The target is a gamma-glutamylcyclotransferase AIG2-like domain-containing protein from Gammaproteobacteria.

Target sequence: MSVYYFAYGSNMNRLRVETRGMSFTAVQGGVLMDYALRFNKRSVKLPGAASANVVTAPDSKVEGILYSLPREDDIFAMDPFEGYPVRYDRQLMPIVSEGGTCSAWVYTANDNYVQEGLKPARWYLNHLLAGSAYLSSPYLTELRGIACLPDSDVEPA

Starting minibinder sequence: ELAFKEYSKEDKKEMKKMYQEQKKKYGSGGTYVDVLDALGDTNNPLEQKVLMKVLLELPYEEFEKVVETQAKQTGKTPEEVFNKFIAPYLELF

In silico complex, binder last:
Amino acid sequence: MSVYYFAYGSNMNRLRVETRGMSFTAVQGGVLMDYALRFNKRSVKLPGAASANVVTAPDSKVEGILYSLPREDDIFAMDPFEGYPVRYDRQLMPIVSEGGTCSAWVYTANDNYVQEGLKPARWYLNHLLAGSAYLSSPYLTELRGIACLPDSDVEPA
Amino acid sequence: ELAFKEYSKEDKKEMKKMYQEQKKKYGSGGTYVDVLDALGDTNNPLEQKVLMKVLLELPYEEFEKVVETQAKQTGKTPEEVFNKFIAPYLELF
């Protein structure tokens, strides 16, 4: 039975996923229907900065990277980097891909970490853009237009 | 497979320096959540590995709960989860 992980944030950068030690056998584009990408998961370390989240939004969609995982437990490697279950929780959600719809692990921010009025750091958005080969042109244009905090202003606290 | 890459001599030296700095910052009263936040918010891949080691060395009941939850999700024992996903970081440098 295939196991999948859908990345819509900084883990759209394959190198970041490899550095974090999660095993995968394949990478493809995927879409989470009826959700919208939001930069509203508060960074505690970088005031004013946000990581990606997804929120329910009828008729919207989130594009991202669908990783094929060899084993059911391969998602565990990512759990601490997502602060599971404190910062993000995860659940299986339907993801549309070229081969149809599959069930994939998706991390969603817990309410205690959701805050509006934030922006991603430029370096954070660049991780999403690293997945550009898997994104539609309209989605990629929207990502490139997102207002960011300058890298020089995002120092560790 | 991707457990721990061979690091250069210079990278190992930098990681050991980072580890001592982070251990001082969090080791005398830092909380599990404080380290978790630092881990998730860093762009530096060497620092990610170092902070993971710091995180897993903290005394923590909540991490035991995470391992138990992970074990339950896959039908594995907590020891199997620990040996595969945790122990390699405790043995880092």

All structures here are predicted, and every change in binding is a computational model's judgment of them, not a measurement.

The first mutant of the starting binder, our initial template, has methionine in place of Asn43 and phenylalanine in place of Gln70. Asn43, in a loop, lies against target Trp123 and hydrogen-bonds to His127; Gln70, in helix 4, rests on target Phe76 and hydrogen-bonds to Asp79. The mutant ranks far lower, with no dependable binding pose. Losing both polar amides may be responsible, though their effects cannot be separated.

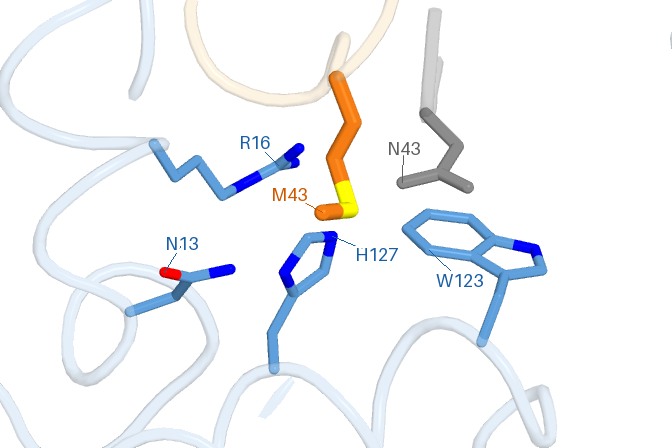
Methionine in place of Asn43, overlaid on the template pose near target Asn13, Arg16, Trp123 and His127, with the old side chain gray, the new one orange and target residues blue. The close-ups each come from a single predicted structure, whose polar contacts are dashed; only those that persist from model to model count as bonds in the text.

Asparagine goes in place of Glu6, a binder loop residue with no lasting target contact. This is a much poorer predicted binder than the template. Its placement is uncertain, and the contacts do not explain why.

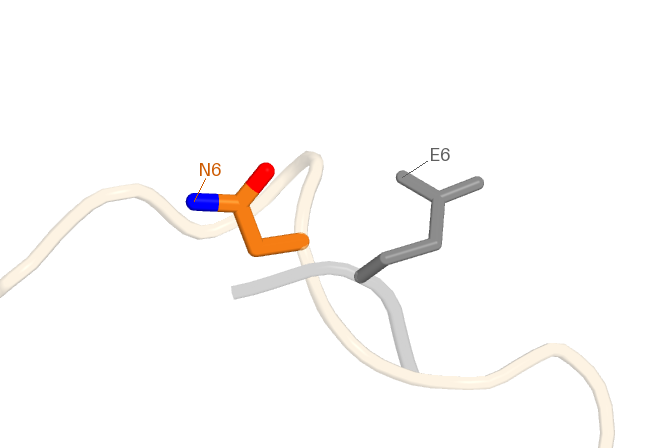
Asparagine in place of Glu6, overlaid on the template pose.

Next comes serine in place of the binder's Glu1, which only grazes target Ser23. The mutant ranks far below the template. No reliable pose emerges, a loss that so faint a contact cannot account for.

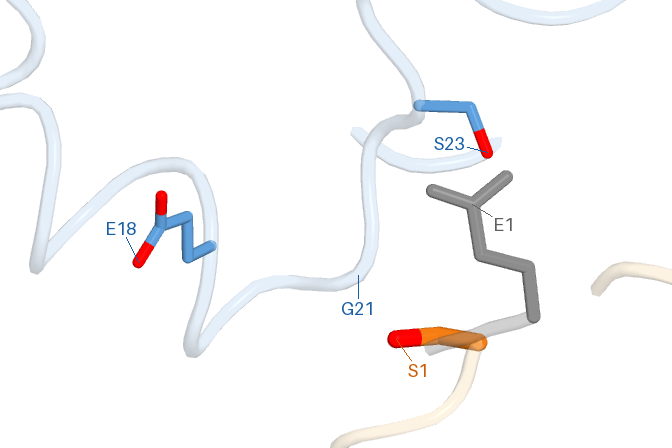
Serine in place of Glu1, overlaid on the template pose near target Glu18, Gly21 and Ser23.

In binder helix 2, tryptophan stands in place of Asp41. The aspartate nestles against target Ser43 and Lys45, hydrogen-bonds to Ser43 and the backbone of Val44 and Lys45, and forms a salt bridge with Arg87. Predicted binding is far poorer, and the model cannot settle on a pose. A bulky, neutral ring probably cannot substitute for a small carboxylate among these polar partners.

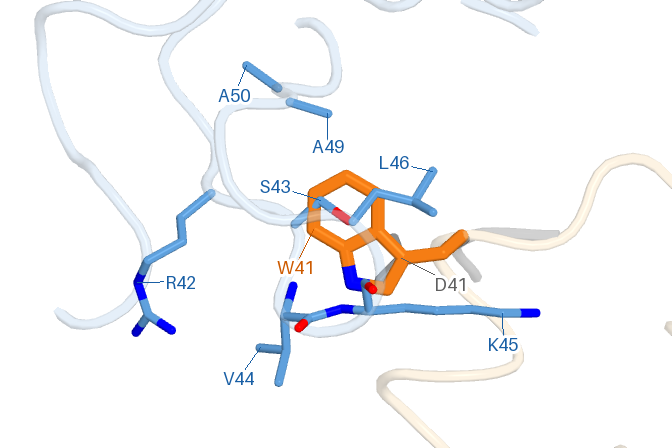
Tryptophan in place of Asp41, overlaid on the template pose with target Arg42, Ser43, Val44, Lys45, Leu46, Ala49 and Ala50.

Binder helix 4 receives valine in place of Thr74, which sits against target Glu72, Asp73 and Phe76. This mutant ranks higher and becomes the template. Valine keeps the same neighbors, while binder Gln73 gains contact with target Phe76 and Trp105, and binder Lys76 stops resting on target Asp73. Exchanging a hydroxyl for a methyl preserves the branched shape and likely suits the nearby aromatic ring.

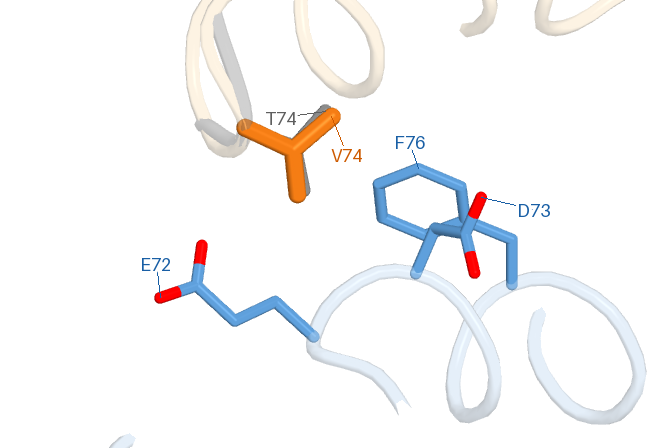
Valine in place of Thr74, beside target Glu72, Asp73 and Phe76.

Phenylalanine is tried in place of Met52, which reaches from binder helix 3 to target Pro80. The result is a poorer predicted binder. The ring still meets Pro80, and binder Gln48 gains contact with target Phe81, so lost contacts are not the explanation. Flexible methionine may simply fit this surface more closely.

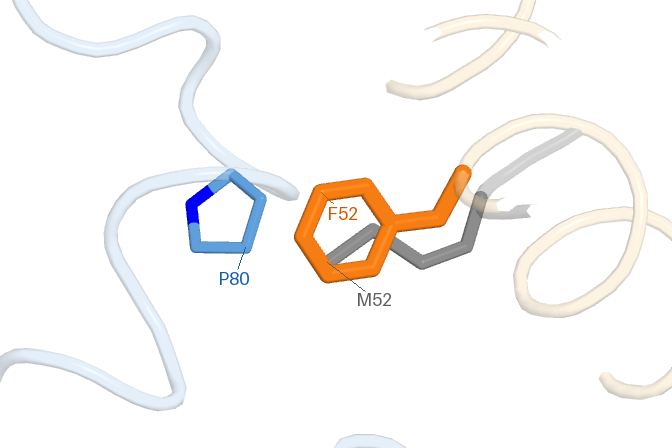
Phenylalanine in place of Met52, beside target Pro80.

Two binder loop replacements come together: serine in place of Thr42, which brushes target Arg16, Lys45 and Trp123, and asparagine in place of Tyr60, which has no consistent target partner. The pair ranks higher, and both enter the template. Ser42 skims target Arg16 and Lys45, while Asn60 still lacks a partner. Elsewhere, binder Asp37 now touches and hydrogen-bonds to target Tyr113, and binder Asn43 hydrogen-bonds to target Arg16. The benefit may be indirect, and neither replacement can be credited alone.

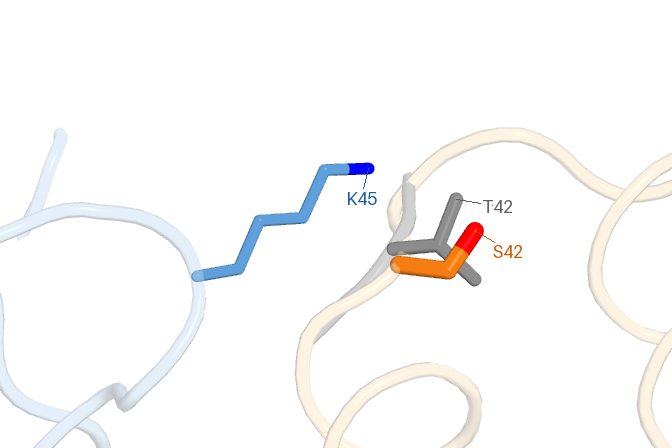
Serine in place of Thr42, near target Lys45.

The next mutant carries methionine in place of Leu39 and glutamate in place of Met52. Both original residues lean on target Phe81, and Met52 also meets target Pro80. It ranks much lower. Met39 touches both target residues, but Glu52 keeps only Phe81. Binder Leu36 loses target Val86 and binder Asp37 loses target Tyr113, despite some new contacts elsewhere. A charge against this nonpolar patch is plausibly costly, although Met39 may contribute.

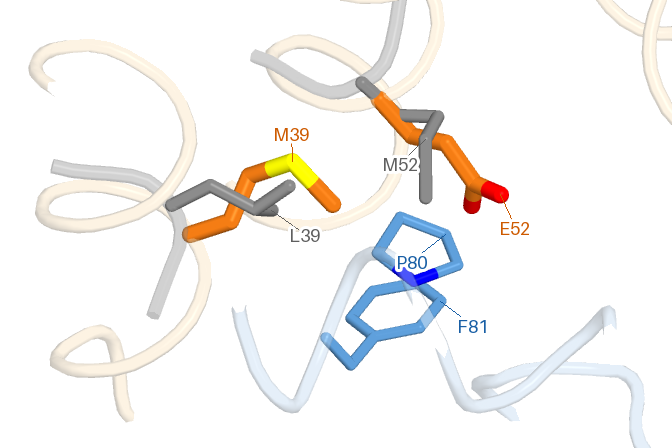
Methionine in place of Leu39 and glutamate in place of Met52, with target Pro80 and Phe81.

Glutamate in place of Gly40 is paired with tyrosine in place of Asn43. The glycine lightly contacts target Phe81 and Arg87; the asparagine hydrogen-bonds to target Arg16 and His127 and lies against Trp123. Together they give a far poorer predicted binder. Glu40 forms a salt bridge with target Lys41 and hydrogen-bonds to Ser51 and, through its backbone, to Arg16 and Arg20. Tyr43 shifts to target Glu155 and Pro156, and the contacts with target Val86 and Tyr113 are lost again. The added bulk may displace interactions worth more than those it creates.

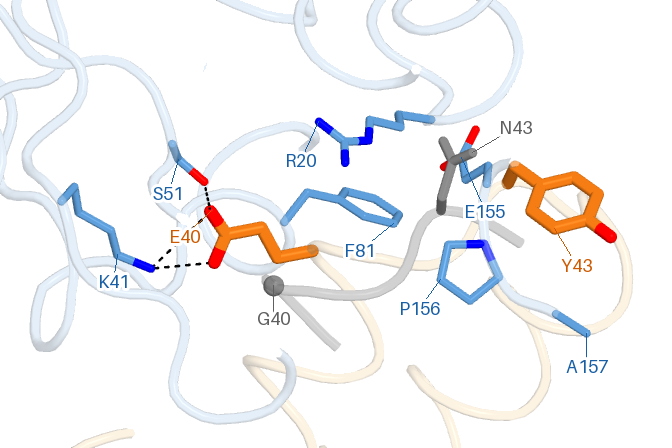
Glutamate in place of Gly40 and tyrosine in place of Asn43, with target Arg20, Lys41, Ser51, Phe81, Glu155 and Pro156.

Leucine in place of Asp37 accompanies asparagine in place of Val74. Asp37 touches target Val44, hydrogen-bonds to Tyr113 and pairs with the charge of Arg87; Val74 adjoins target Glu72, Asp73 and Phe76. The ranking falls sharply, and no trustworthy pose results. Removing a salt bridge, putting an amide beside Phe76, or both could be to blame.

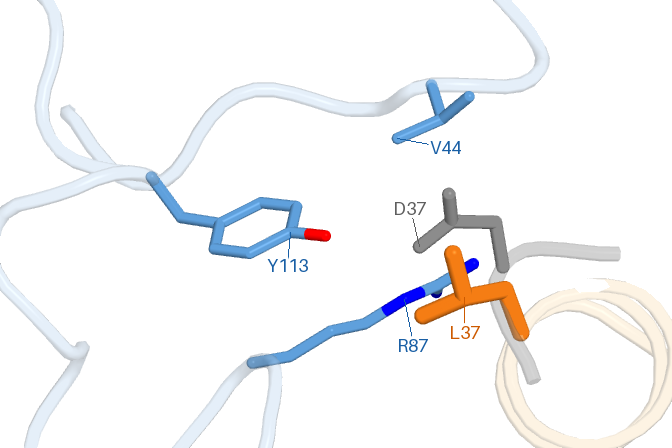
Leucine in place of Asp37, with target Val44, Arg87 and Tyr113.

Another mutant has glutamate in place of Ser42, at the fringe of target Arg16 and Lys45, and tryptophan in place of Met52, on target Pro80 and Phe81. It ranks far lower than the template. Glu42 makes only glancing contacts and Trp52 keeps methionine's partners, but binder Leu39 loses target Phe81, which binder Gln48 now touches, and binder Asp37 loses target Tyr113. The large ring may crowd its neighbors, though the added charge could also matter.

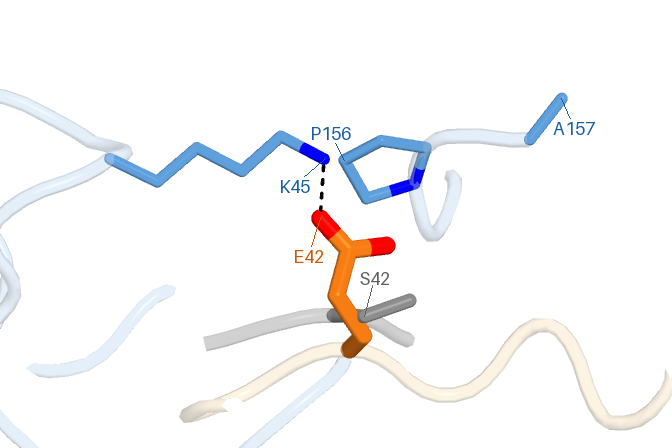
Glutamate in place of Ser42, near target Lys45, Pro156 and Ala157.

Aspartate is placed alone at binder position 43, in place of the asparagine that engages target Arg16, Trp123 and His127. The ranking is essentially unchanged, so the template keeps Asn43. Aspartate retains these partners, now forming a salt bridge with Arg16. Size and hydrogen bonding seem to matter more here than charge.

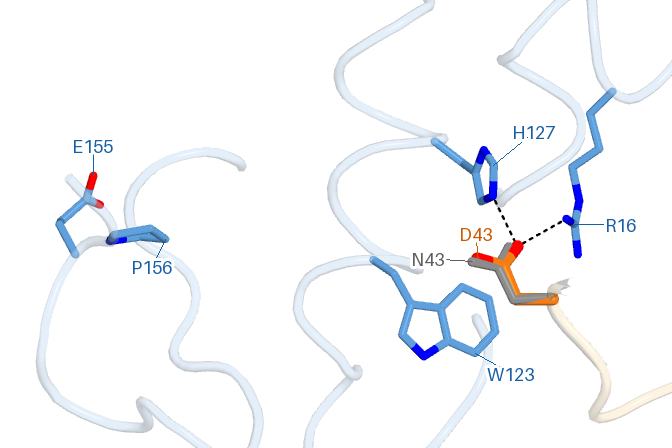
Aspartate in place of Asn43, with target Arg16, Trp123, His127, Glu155 and Pro156.

Isoleucine goes in place of Asn44, a binder loop residue without a regular target contact, and leucine in place of Gln70, which meets target Phe76 and hydrogen-bonds to Asp79. This mutant is a much poorer predicted binder, with an unresolved pose. Like the earlier phenylalanine, leucine cannot hydrogen-bond to Asp79. That suggests the bond matters, but neither mutant isolates it.

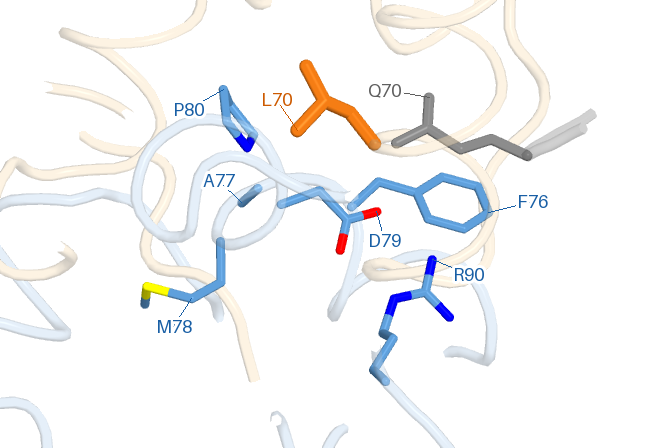
Leucine in place of Gln70, overlaid on the template pose with target Phe76, Ala77, Met78, Asp79, Pro80 and Arg90.

Binder helix 3 takes aspartate in place of Glu47, the salt-bridge partner of target Lys45, and valine in place of Met52, which covers target Pro80 and Phe81. The combination ranks far lower and cannot be positioned with confidence. Both new side chains are shorter, so either may fail to reach its partners.

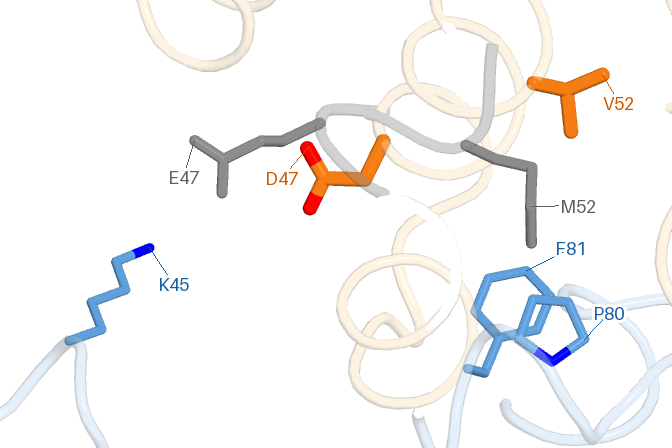
Aspartate in place of Glu47 and valine in place of Met52, overlaid on the template pose with target Lys45, Pro80 and Phe81.

Tryptophan is tried in place of Leu39, which extends from binder helix 2 onto target Phe81. Predicted binding is much poorer, and no convincing pose is found. The space that holds leucine is probably too tight for a double ring.

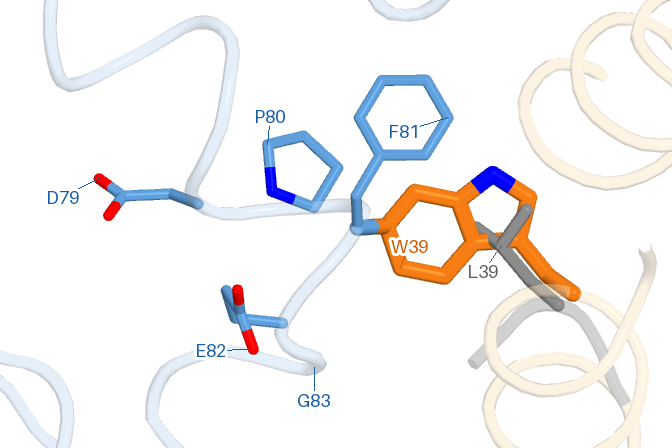
Tryptophan in place of Leu39, with target Asp79, Pro80, Phe81, Glu82 and Gly83.

Serine in place of Glu1 returns, now with tyrosine in place of Ile86. In this template Glu1 hydrogen-bonds to target Ser23, while Ile86, in binder helix 5, has no persistent target contact. The mutant is a better predicted binder, and both replacements are kept. Ser1 only brushes target Glu18 and Gly21, but Tyr86 lies against target Pro80 and hydrogen-bonds to the backbone of Phe76. Binder Leu39 gains target Pro80, binder Phe85 gains target Asp74, and binder Tyr89 hydrogen-bonds to the backbone of target Arg20. Tyrosine's reach and hydroxyl make it the likelier contributor, since Ser1 alone ranks far lower on the starting template, but Tyr86 is never tested separately.

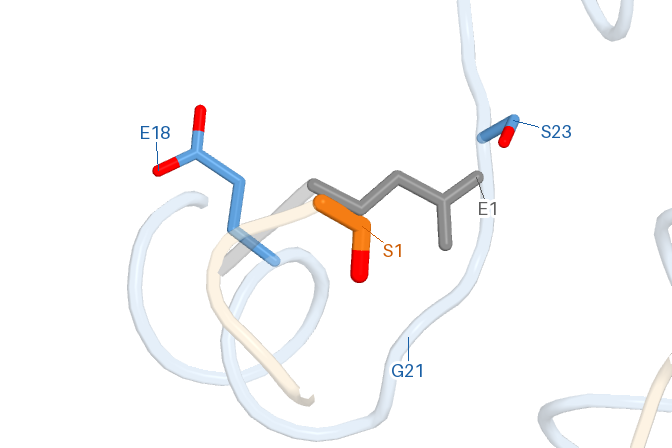
Serine in place of Glu1, near target Glu18, Gly21 and Ser23.

This mutant is the best overall and ranks far higher than the start, carrying Ser1, Ser42, Asn60, Val74 and Tyr86.

Final sequence: SLAFKEYSKEDKKEMKKMYQEQKKKYGSGGTYVDVLDALGDSNNPLEQKVLMKVLLELPNEEFEKVVETQAKQVGKTPEEVFNKFYAPYLELF

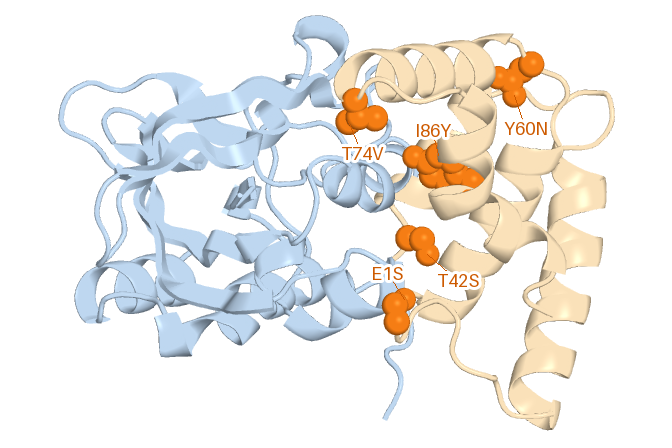
The final complex, with the target pale blue, the binder pale orange and side chains that differ from the start as orange spheres.

Against this target, the predictions favor closely fitted nonpolar side chains with specific polar contacts around them. Target Pro80 and Phe81 suit the binder's medium-sized Leu39 and Met52. The surface around target Phe76 suits a small nonpolar residue at binder position 74 and, apparently, a tyrosine at 86 that reaches the target backbone. Among polar positions, the predictions favor binder Asp41 against the target's Ser43 to Lys45 loop and Arg87, and asparagine or aspartate at binder position 43 beside target Trp123 and His127. Binder Asp37, Glu47 and Gln70 also look worth keeping for target Arg87, Lys45 and Asp79 respectively, though that evidence comes only from paired replacements. The predictions argue against bulky aromatics at binder positions 39, 41 and 52 and, less directly, against charge or shortening at 52 and against trading hydrogen-bonding interface side chains for nonpolar ones at 37, 43 and 70.